Editing a minibinder against a PilZ domain protein

The target is a PilZ domain-containing protein from Xanthomonadaceae.

Target sequence: MNEEFRRVRRRRVSDPVQVVDTMTDTVIGQLSNLSETGMLLIASAPLVEDALYQLRFSLRDAPHHTSPIEVGAHLLWQDRASMPGQTWTGLRFITMLESEMLQLRQWLDSPGGTYE

Starting binder sequence: MTREERERLAERIVDALERDGQEGAARVLAELGLPRSPKVERFIELLAPVGDPDLPEDERAALRRQRRNSASHFLDHMEKTNPRFREVLRRLER

In silico complex, binder last:
Amino acid sequence: MNEEFRRVRRRRVSDPVQVVDTMTDTVIGQLSNLSETGMLLIASAPLVEDALYQLRFSLRDAPHHTSPIEVGAHLLWQDRASMPGQTWTGLRFITMLESEMLQLRQWLDSPGGTYE
Amino acid sequence: MTREERERLAERIVDALERDGQEGAARVLAELGLPRSPKVERFIELLAPVGDPDLPEDERAALRRQRRNSASHFLDHMEKTNPRFREVLRRLER
Repeated sequence: MNEEFRRVRRRRVSDPVQVVDTMTDTVIGQLSNLSETGMLLIASAPLVEDALYQLRFSLRDAPHHTSPIEVGAHLLWQDRASMPGQTWTGLRFITMLESEMLQLRQWLDSPGGTYE
Repeated sequence: MTREERERLAERIVDALERDGQEGAARVLAELGLPRSPKVERFIELLAPVGDPDLPEDERAALRRQRRNSASHFLDHMEKTNPRFREVLRRLER
């Protein structure tokens, strides 16, 4: 019998959304997709294995407005073998303000999304 | 600073966090020339949220490793960008 885990829906990020490491104030990559529990990041360089990151990115919540979301995340895996100059990076969210979680949920549910 | 020295300082921060919570981590960081600031507060908050006393031993060890790696990353950045921290490091070497 299959496990009880229902896969969390992952929405593709169509607009360019840069992700900032707030501990270093540097852009570390672009979002590829998001779910309620994690993100897939395309990083421009390998990240520190098995580390925690405090990340910030902005999502469109109105035609002329984006709002920042800040999240603590755990780097689960990265894959540098596939393509030079890019690192596919999977992170799980571990902390987020309730208001920003609601904002993320609204974004995930907004019309026009492509889901994986 | 060498990788070994950075890892030792990172472990000191994590030890203080585990022993005395956020105030412990803040105290060690201040001793290193990194007193409370918005960036230091966010760093401490990043390390602190997982405090479940009933975690299995392997999960506790993983959490400690994650905290150490994160502290090492933060200290590496601070060495490159914070003159006060660099001065403290020079005095610790001699």

All structures and binding effects here are model predictions, and experiments might show something different.

What happens when the binder takes K to R at position 39 and F to K at position 74? K39 hydrogen-bonds to the backbone of target M23 and forms a salt bridge with target D25, while F74 only grazes M23. Predicted binding is greatly reduced, and the starting design remains the incumbent. No reliable bound structure emerges. Since arginine keeps the charge at 39, the lost aromatic ring at 74 may be the greater disruption.

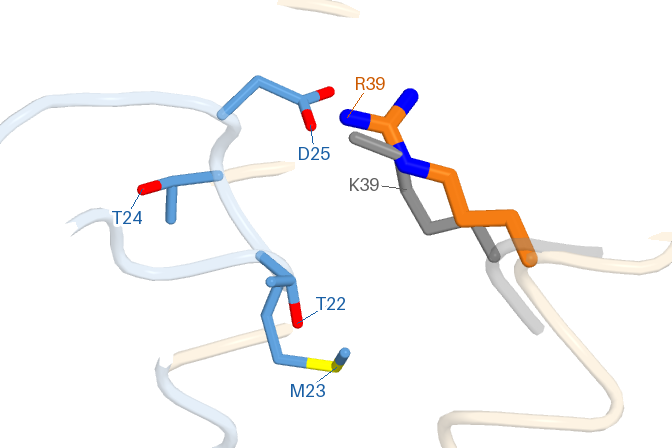
K to R at position 39, overlaid on the earlier design's pose, with the old side chain gray, the new one orange and target T22, M23, T24 and D25 blue. The close-ups each come from a single predicted structure, whose polar contacts are dashed; the text counts only contacts that most of the models share.

How does H to Y at position 73 fare, where the histidine hydrogen-bonds to target D21 and rests against target V48? Predicted affinity is higher, and this variant becomes the incumbent. Y73 keeps the hydrogen bond and lies against target D21, T24, V48 and Y53, so the larger ring probably fills this patch more fully.

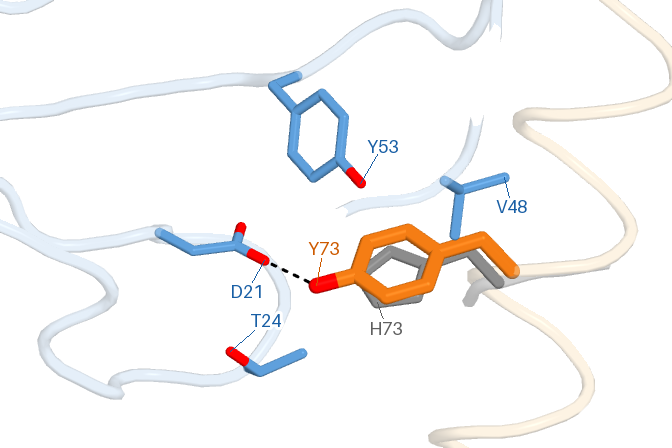
H to Y at position 73, beside target D21, T24, V48 and Y53.

What about N to E at position 69 with H to R at position 77? N69 hydrogen-bonds to the backbone of target E49 and D50 and touches A51, while H77 leans on target T24. The pair is predicted to be very harmful and is dropped, with no dependable placement on the target. Glutamate cannot donate hydrogen bonds as asparagine does and would sit beside two acidic residues, although the arginine may share the blame.

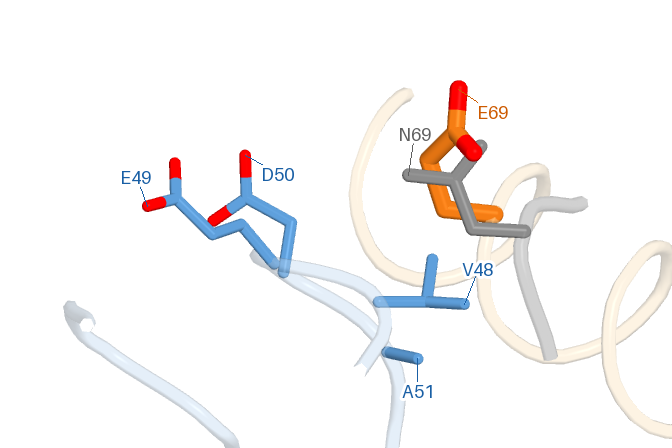
N to E at position 69, with target V48, E49, D50 and A51.

What comes of Q to I at position 66 together with Y to I at position 73? Q66 touches target D50, L52 and H74, and Y73 hydrogen-bonds to target D21 while covering T24, V48 and Y53. The variant is predicted to bind better, so both edits enter the incumbent. I66 adds target A51 to the glutamine's partners. I73 keeps only target V48, and binder N69 loses its bond to the backbone of target E49. These contacts do not readily explain the gain, and neither edit can be credited alone.

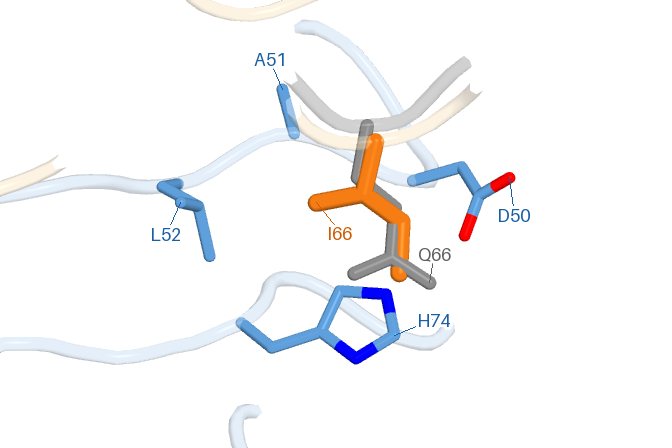
Q to I at position 66, among target D50, A51, L52 and H74.

How does the binder respond to I to E at position 66 and H to Q at position 77? I66 sits against target D50, A51, L52 and H74, and H77 against target T24. Predicted affinity is far lower, so the incumbent stays. The complex cannot be modelled with confidence. Repulsion between the glutamate and target D50 is plausible, but its effect cannot be separated from the loss of H77.

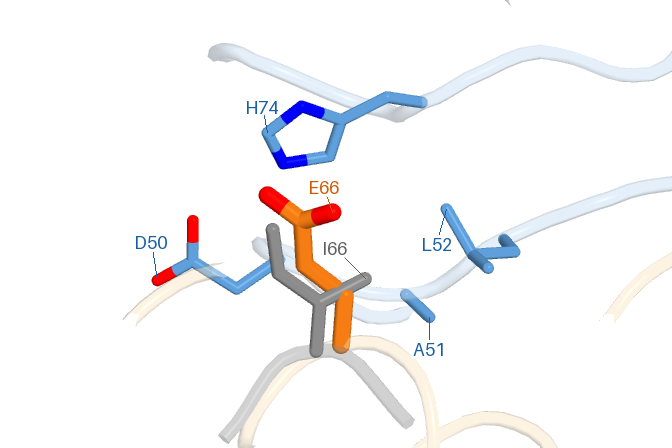
I to E at position 66, with target D50, A51, L52 and H74.

What do larger rings do, with F to W at position 43 and H to Y at position 77? In the incumbent, F43 just brushes target M23 and H77 contacts target T24. The edits are expected to reduce affinity and are not kept. W43 settles against M23 and Y77 still meets T24. Elsewhere, binder L46 reaches target G72, while binder S70 stops packing against target L52. The contacts give no clear reason for the decline.

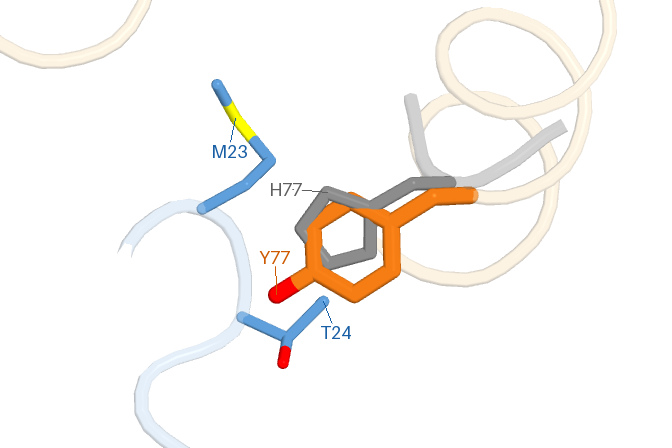
H to Y at position 77, near target M23 and T24.

What is the effect of S to Y at position 70, where the serine nestles against target L52 and hydrogen-bonds to its backbone? This single edit is predicted to be very harmful and is discarded. No credible binding arrangement is found. A small hydroxyl side chain lets the binder's helix closely approach the target's strand, and tyrosine is probably too large to do so.

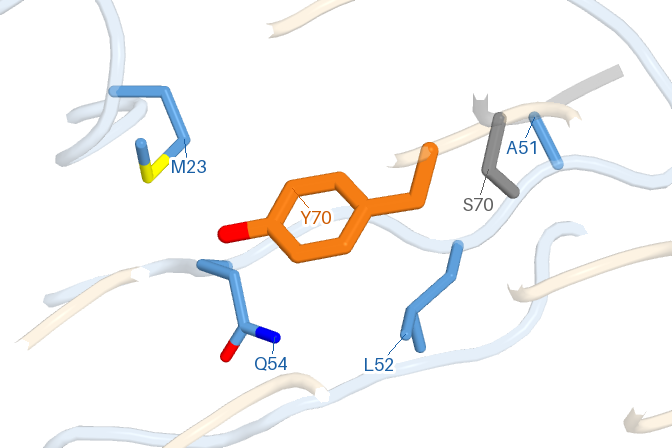
S to Y at position 70, with target M23, A51, L52 and Q54.

And L to R at position 46 with F to T at position 74? L46 lies across target L52, Y53 and Q54, and F74 now touches target M23. The variant is predicted to bind far worse, and the incumbent stands. With no trustworthy structure to inspect, a reasonable guess is that charge is costly where leucine covered the target's strand, though removing the ring at 74 may also matter.

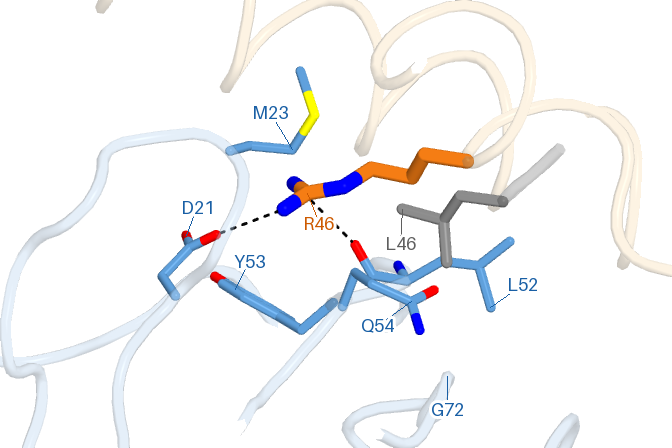
L to R at position 46, with target M23, L52, Y53 and Q54.

What follows from N to Y at position 69 and S to K at position 70? N69 bonds to the backbone of target D50 and touches A51, while S70 bonds to the backbone of target L52 and rests against that residue. Predicted binding is sharply reduced, and neither edit is retained. The binder's position becomes uncertain, perhaps because two short hydrogen-bonding side chains give way to ones needing much more room.

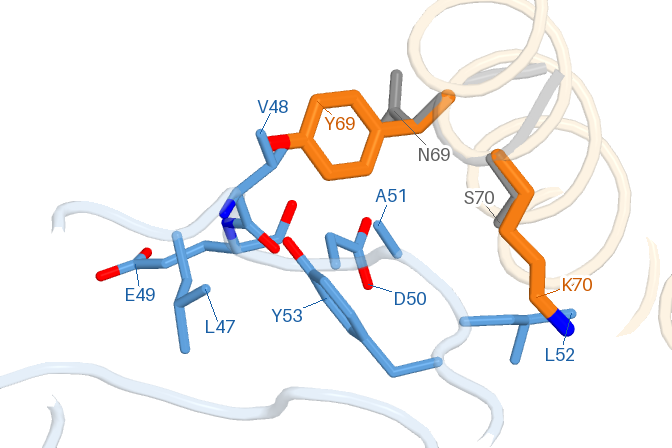
S to K at position 70 and N to Y at position 69, overlaid on the earlier design's pose beside target L47 through Y53.

How does P to M at position 49 fare alongside I to Q at position 66, which restores the starting residue? P49 touches only target T95, and I66 meets target D50, A51, L52 and H74. The pair is expected to enhance affinity and gives the new incumbent. M49 spreads over target L52, G72, I94 and T95, while Q66 gives up A51. Binder L46, N69 and I73 gain target M23, V48 and Y53 respectively, and binder F74 loses M23. Methionine's reach into a largely nonpolar patch is the likeliest benefit, though this trial does not isolate it.

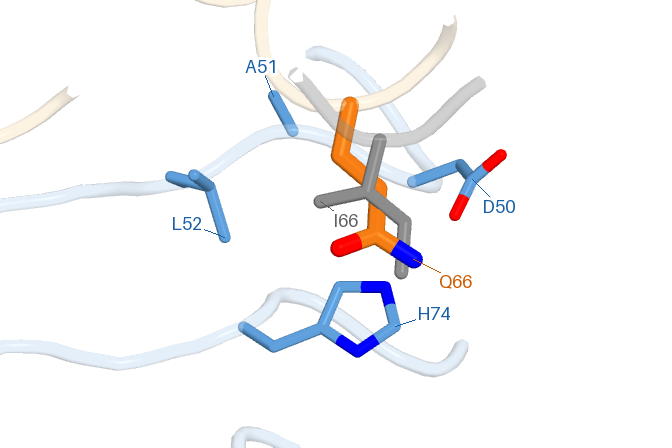
I to Q at position 66, among target D50, A51, L52 and H74.

What does K to Y at position 39 do, given the lysine's hydrogen bond to the backbone of target M23 and its salt bridge with D25? Predicted binding is essentially unchanged, and the incumbent keeps K39. Y39 preserves the backbone bond and lies against M23, which binder F74 also touches again. That added packing may offset the loss of the salt bridge and of binder S70's packing against target L52.

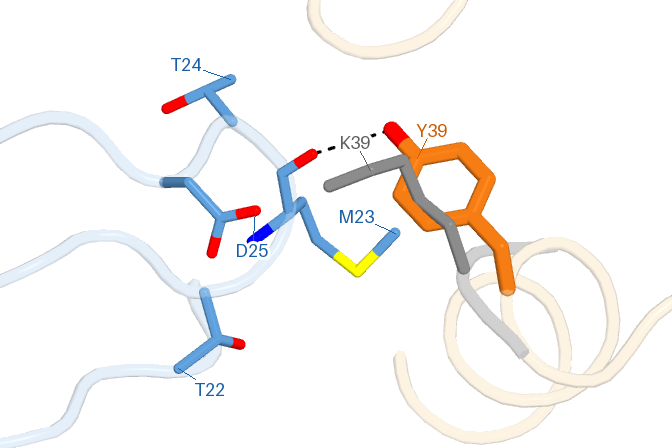
K to Y at position 39, beside target T22, M23, T24 and D25.

What about L to A at position 46, where the leucine spans target M23, L52, Y53 and Q54? Predicted affinity is much lower, so leucine stays. Alanine reaches only M23 and Q54, and binder M49 loses target L52 and I94. Binder K39 shifts its backbone bond from target M23 to T24, where binder H77 also gains one. The leucine's bulk appears both to cover the target's strand and to keep neighbouring side chains seated.

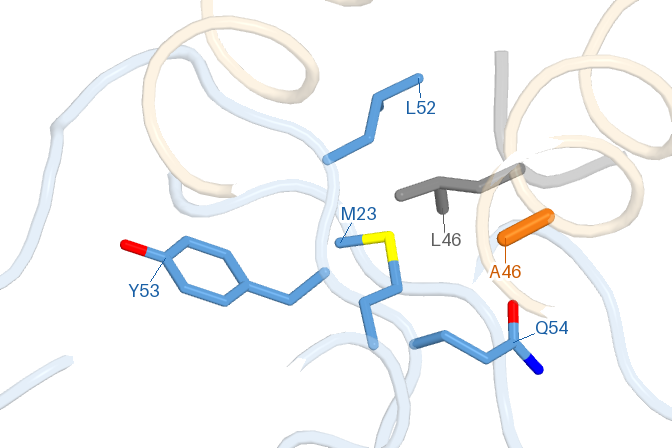
L to A at position 46, facing target M23, L52, Y53 and Q54.

How does R to Y at position 67 turn out, when the arginine makes only glancing contact with target L52? The variant is predicted to bind much worse and is set aside. Y67 does pack against L52, but binder M49 loses that same residue, binder L46 loses target Q54, and binder K39 trades its bond to target M23 for simple packing. The new contact seems to come at the expense of the wider fit.

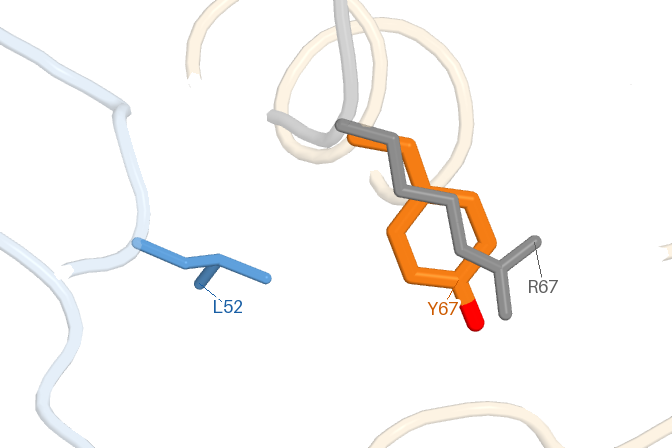
R to Y at position 67, next to target L52.

What results from L to I at position 46 and H to I at position 77? L46 covers target M23, L52, Y53 and Q54, and H77 rests on target T24. Predicted binding is strongly reduced, leaving the incumbent in place. I46 holds only L52 and Q54, and I77 scarcely reaches M23 and T24. Among other shifts, binder K39 loses its salt bridge with target D25. Isoleucine branches closer to the backbone than leucine and may fit poorly at 46, but either edit could be responsible.

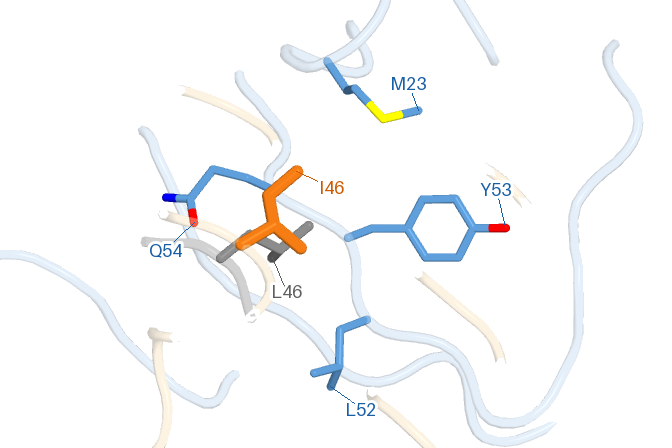
L to I at position 46, facing target M23, L52, Y53 and Q54.

What happens with R to W at position 67 and N to Y at position 69? R67 skims target L52, while N69 touches target V48 and A51 and bonds to the backbone of D50. The combination is predicted to be very harmful and is not carried forward. W67 still hardly meets L52, and Y69 lies against V48, D50 and A51 without the hydrogen bond. Binder K39 and L46 lose interactions with target M23, and binder M49 with target L52, suggesting that the added bulk unsettles the interface.

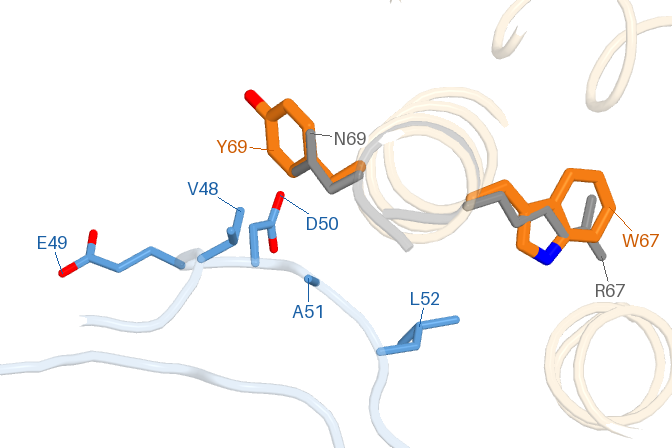
N to Y at position 69 and R to W at position 67, with target V48 through L52.

Does R to L at position 42 matter, where the arginine lies against target M23? The edit is predicted to be harmless but brings no clear gain, so the incumbent keeps R42. L42 touches target T22 and M23, while binder K39 exchanges its backbone bond to M23 for packing. A hydrocarbon surface seems sufficient at 42, with or without a charge.

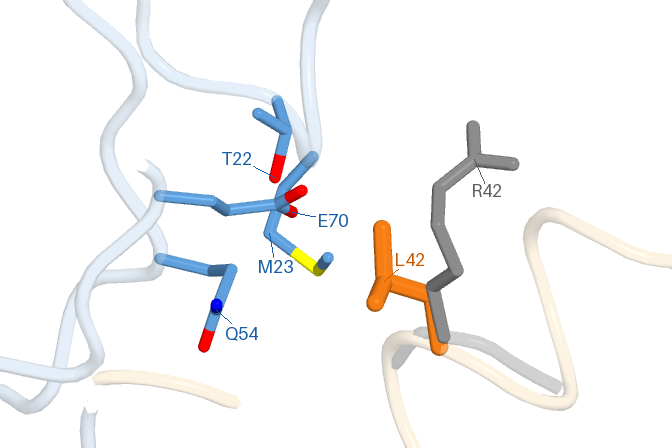
R to L at position 42, near target T22, M23, Q54 and E70.

How does L to I at position 46 fare when paired with S to K at position 70? L46 contacts target M23, L52, Y53 and Q54, and S70 touches target L52 and bonds to its backbone. Predicted affinity is far lower, and both edits are dropped. No convincing complex forms in the model. The earlier I46 variant still had a defined bound structure and neither K70 variant does, which points tentatively to the lysine.

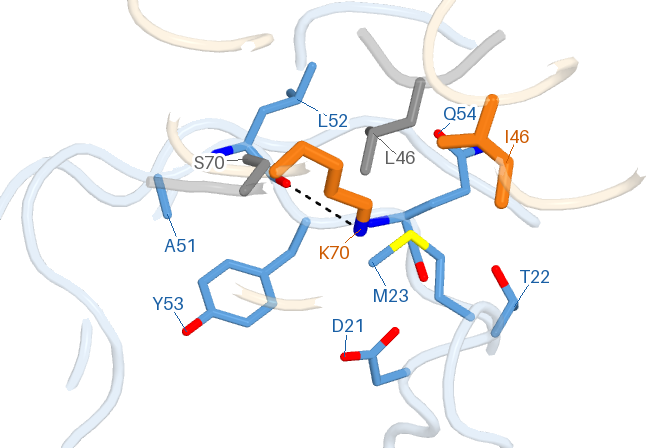
S to K at position 70 and L to I at position 46, with target M23, A51, L52, Y53 and Q54.

What about S to V at position 70, a small change in size for the residue that sits against target L52 and bonds to its backbone? It is expected to reduce affinity greatly, and serine stays. Again the binder cannot be placed reliably. Valine adds a branch and lacks the hydroxyl, so this site probably needs very small size, the hydrogen bond, or both.

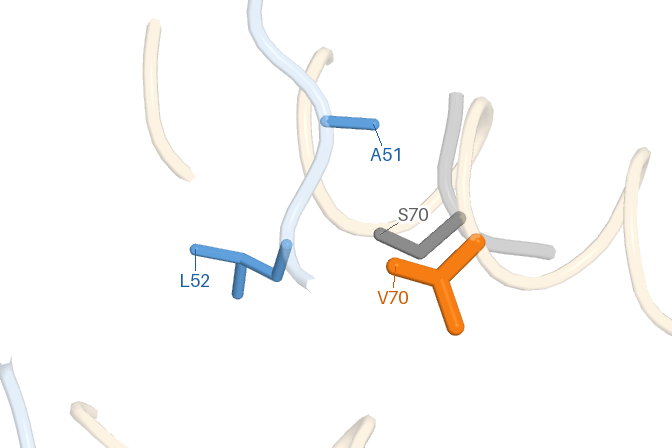
S to V at position 70, beside target A51 and L52.

Which design comes out best overall? It is the incumbent from the trial that introduced M49, and it is predicted to bind far better than the start, with a confidently modelled interface. Its net edits are P to M at position 49 and H to I at position 73.

Final binder sequence: MTREERERLAERIVDALERDGQEGAARVLAELGLPRSPKVERFIELLAMVGDPDLPEDERAALRRQRRNSASIFLDHMEKTNPRFREVLRRLER

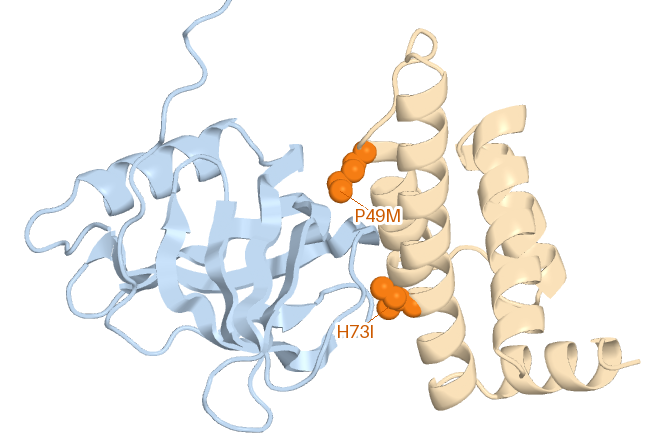
The final complex, with the target pale blue, the binder pale orange and the side chains that differ from the start as orange spheres.

So what does this target want from a binder? The predictions favor two helices fitted closely around the target's strand from D50 to Q54, especially L52. On one helix they favor leucine at 46, spanning that strand and target M23, and a long nonpolar side chain such as methionine at 49, reaching target L52 and I94. Binder positions 39 and 42 are more forgiving, accepting tyrosine and leucine respectively.

On the other helix they favor short polar side chains that bond to the target's backbone: serine at 70 and, judging from paired edits, asparagine at 69. Isoleucine suits 73 beside target V48, glutamine or isoleucine serves at 66, and binder R65, never edited, pairs with target D50. Binder F74 and H77 are best retained, though neither was changed alone. The predictions argue against enlarging 70, shrinking 46, placing a large ring at 67 and, less certainly, putting acidic side chains near target E49 and D50.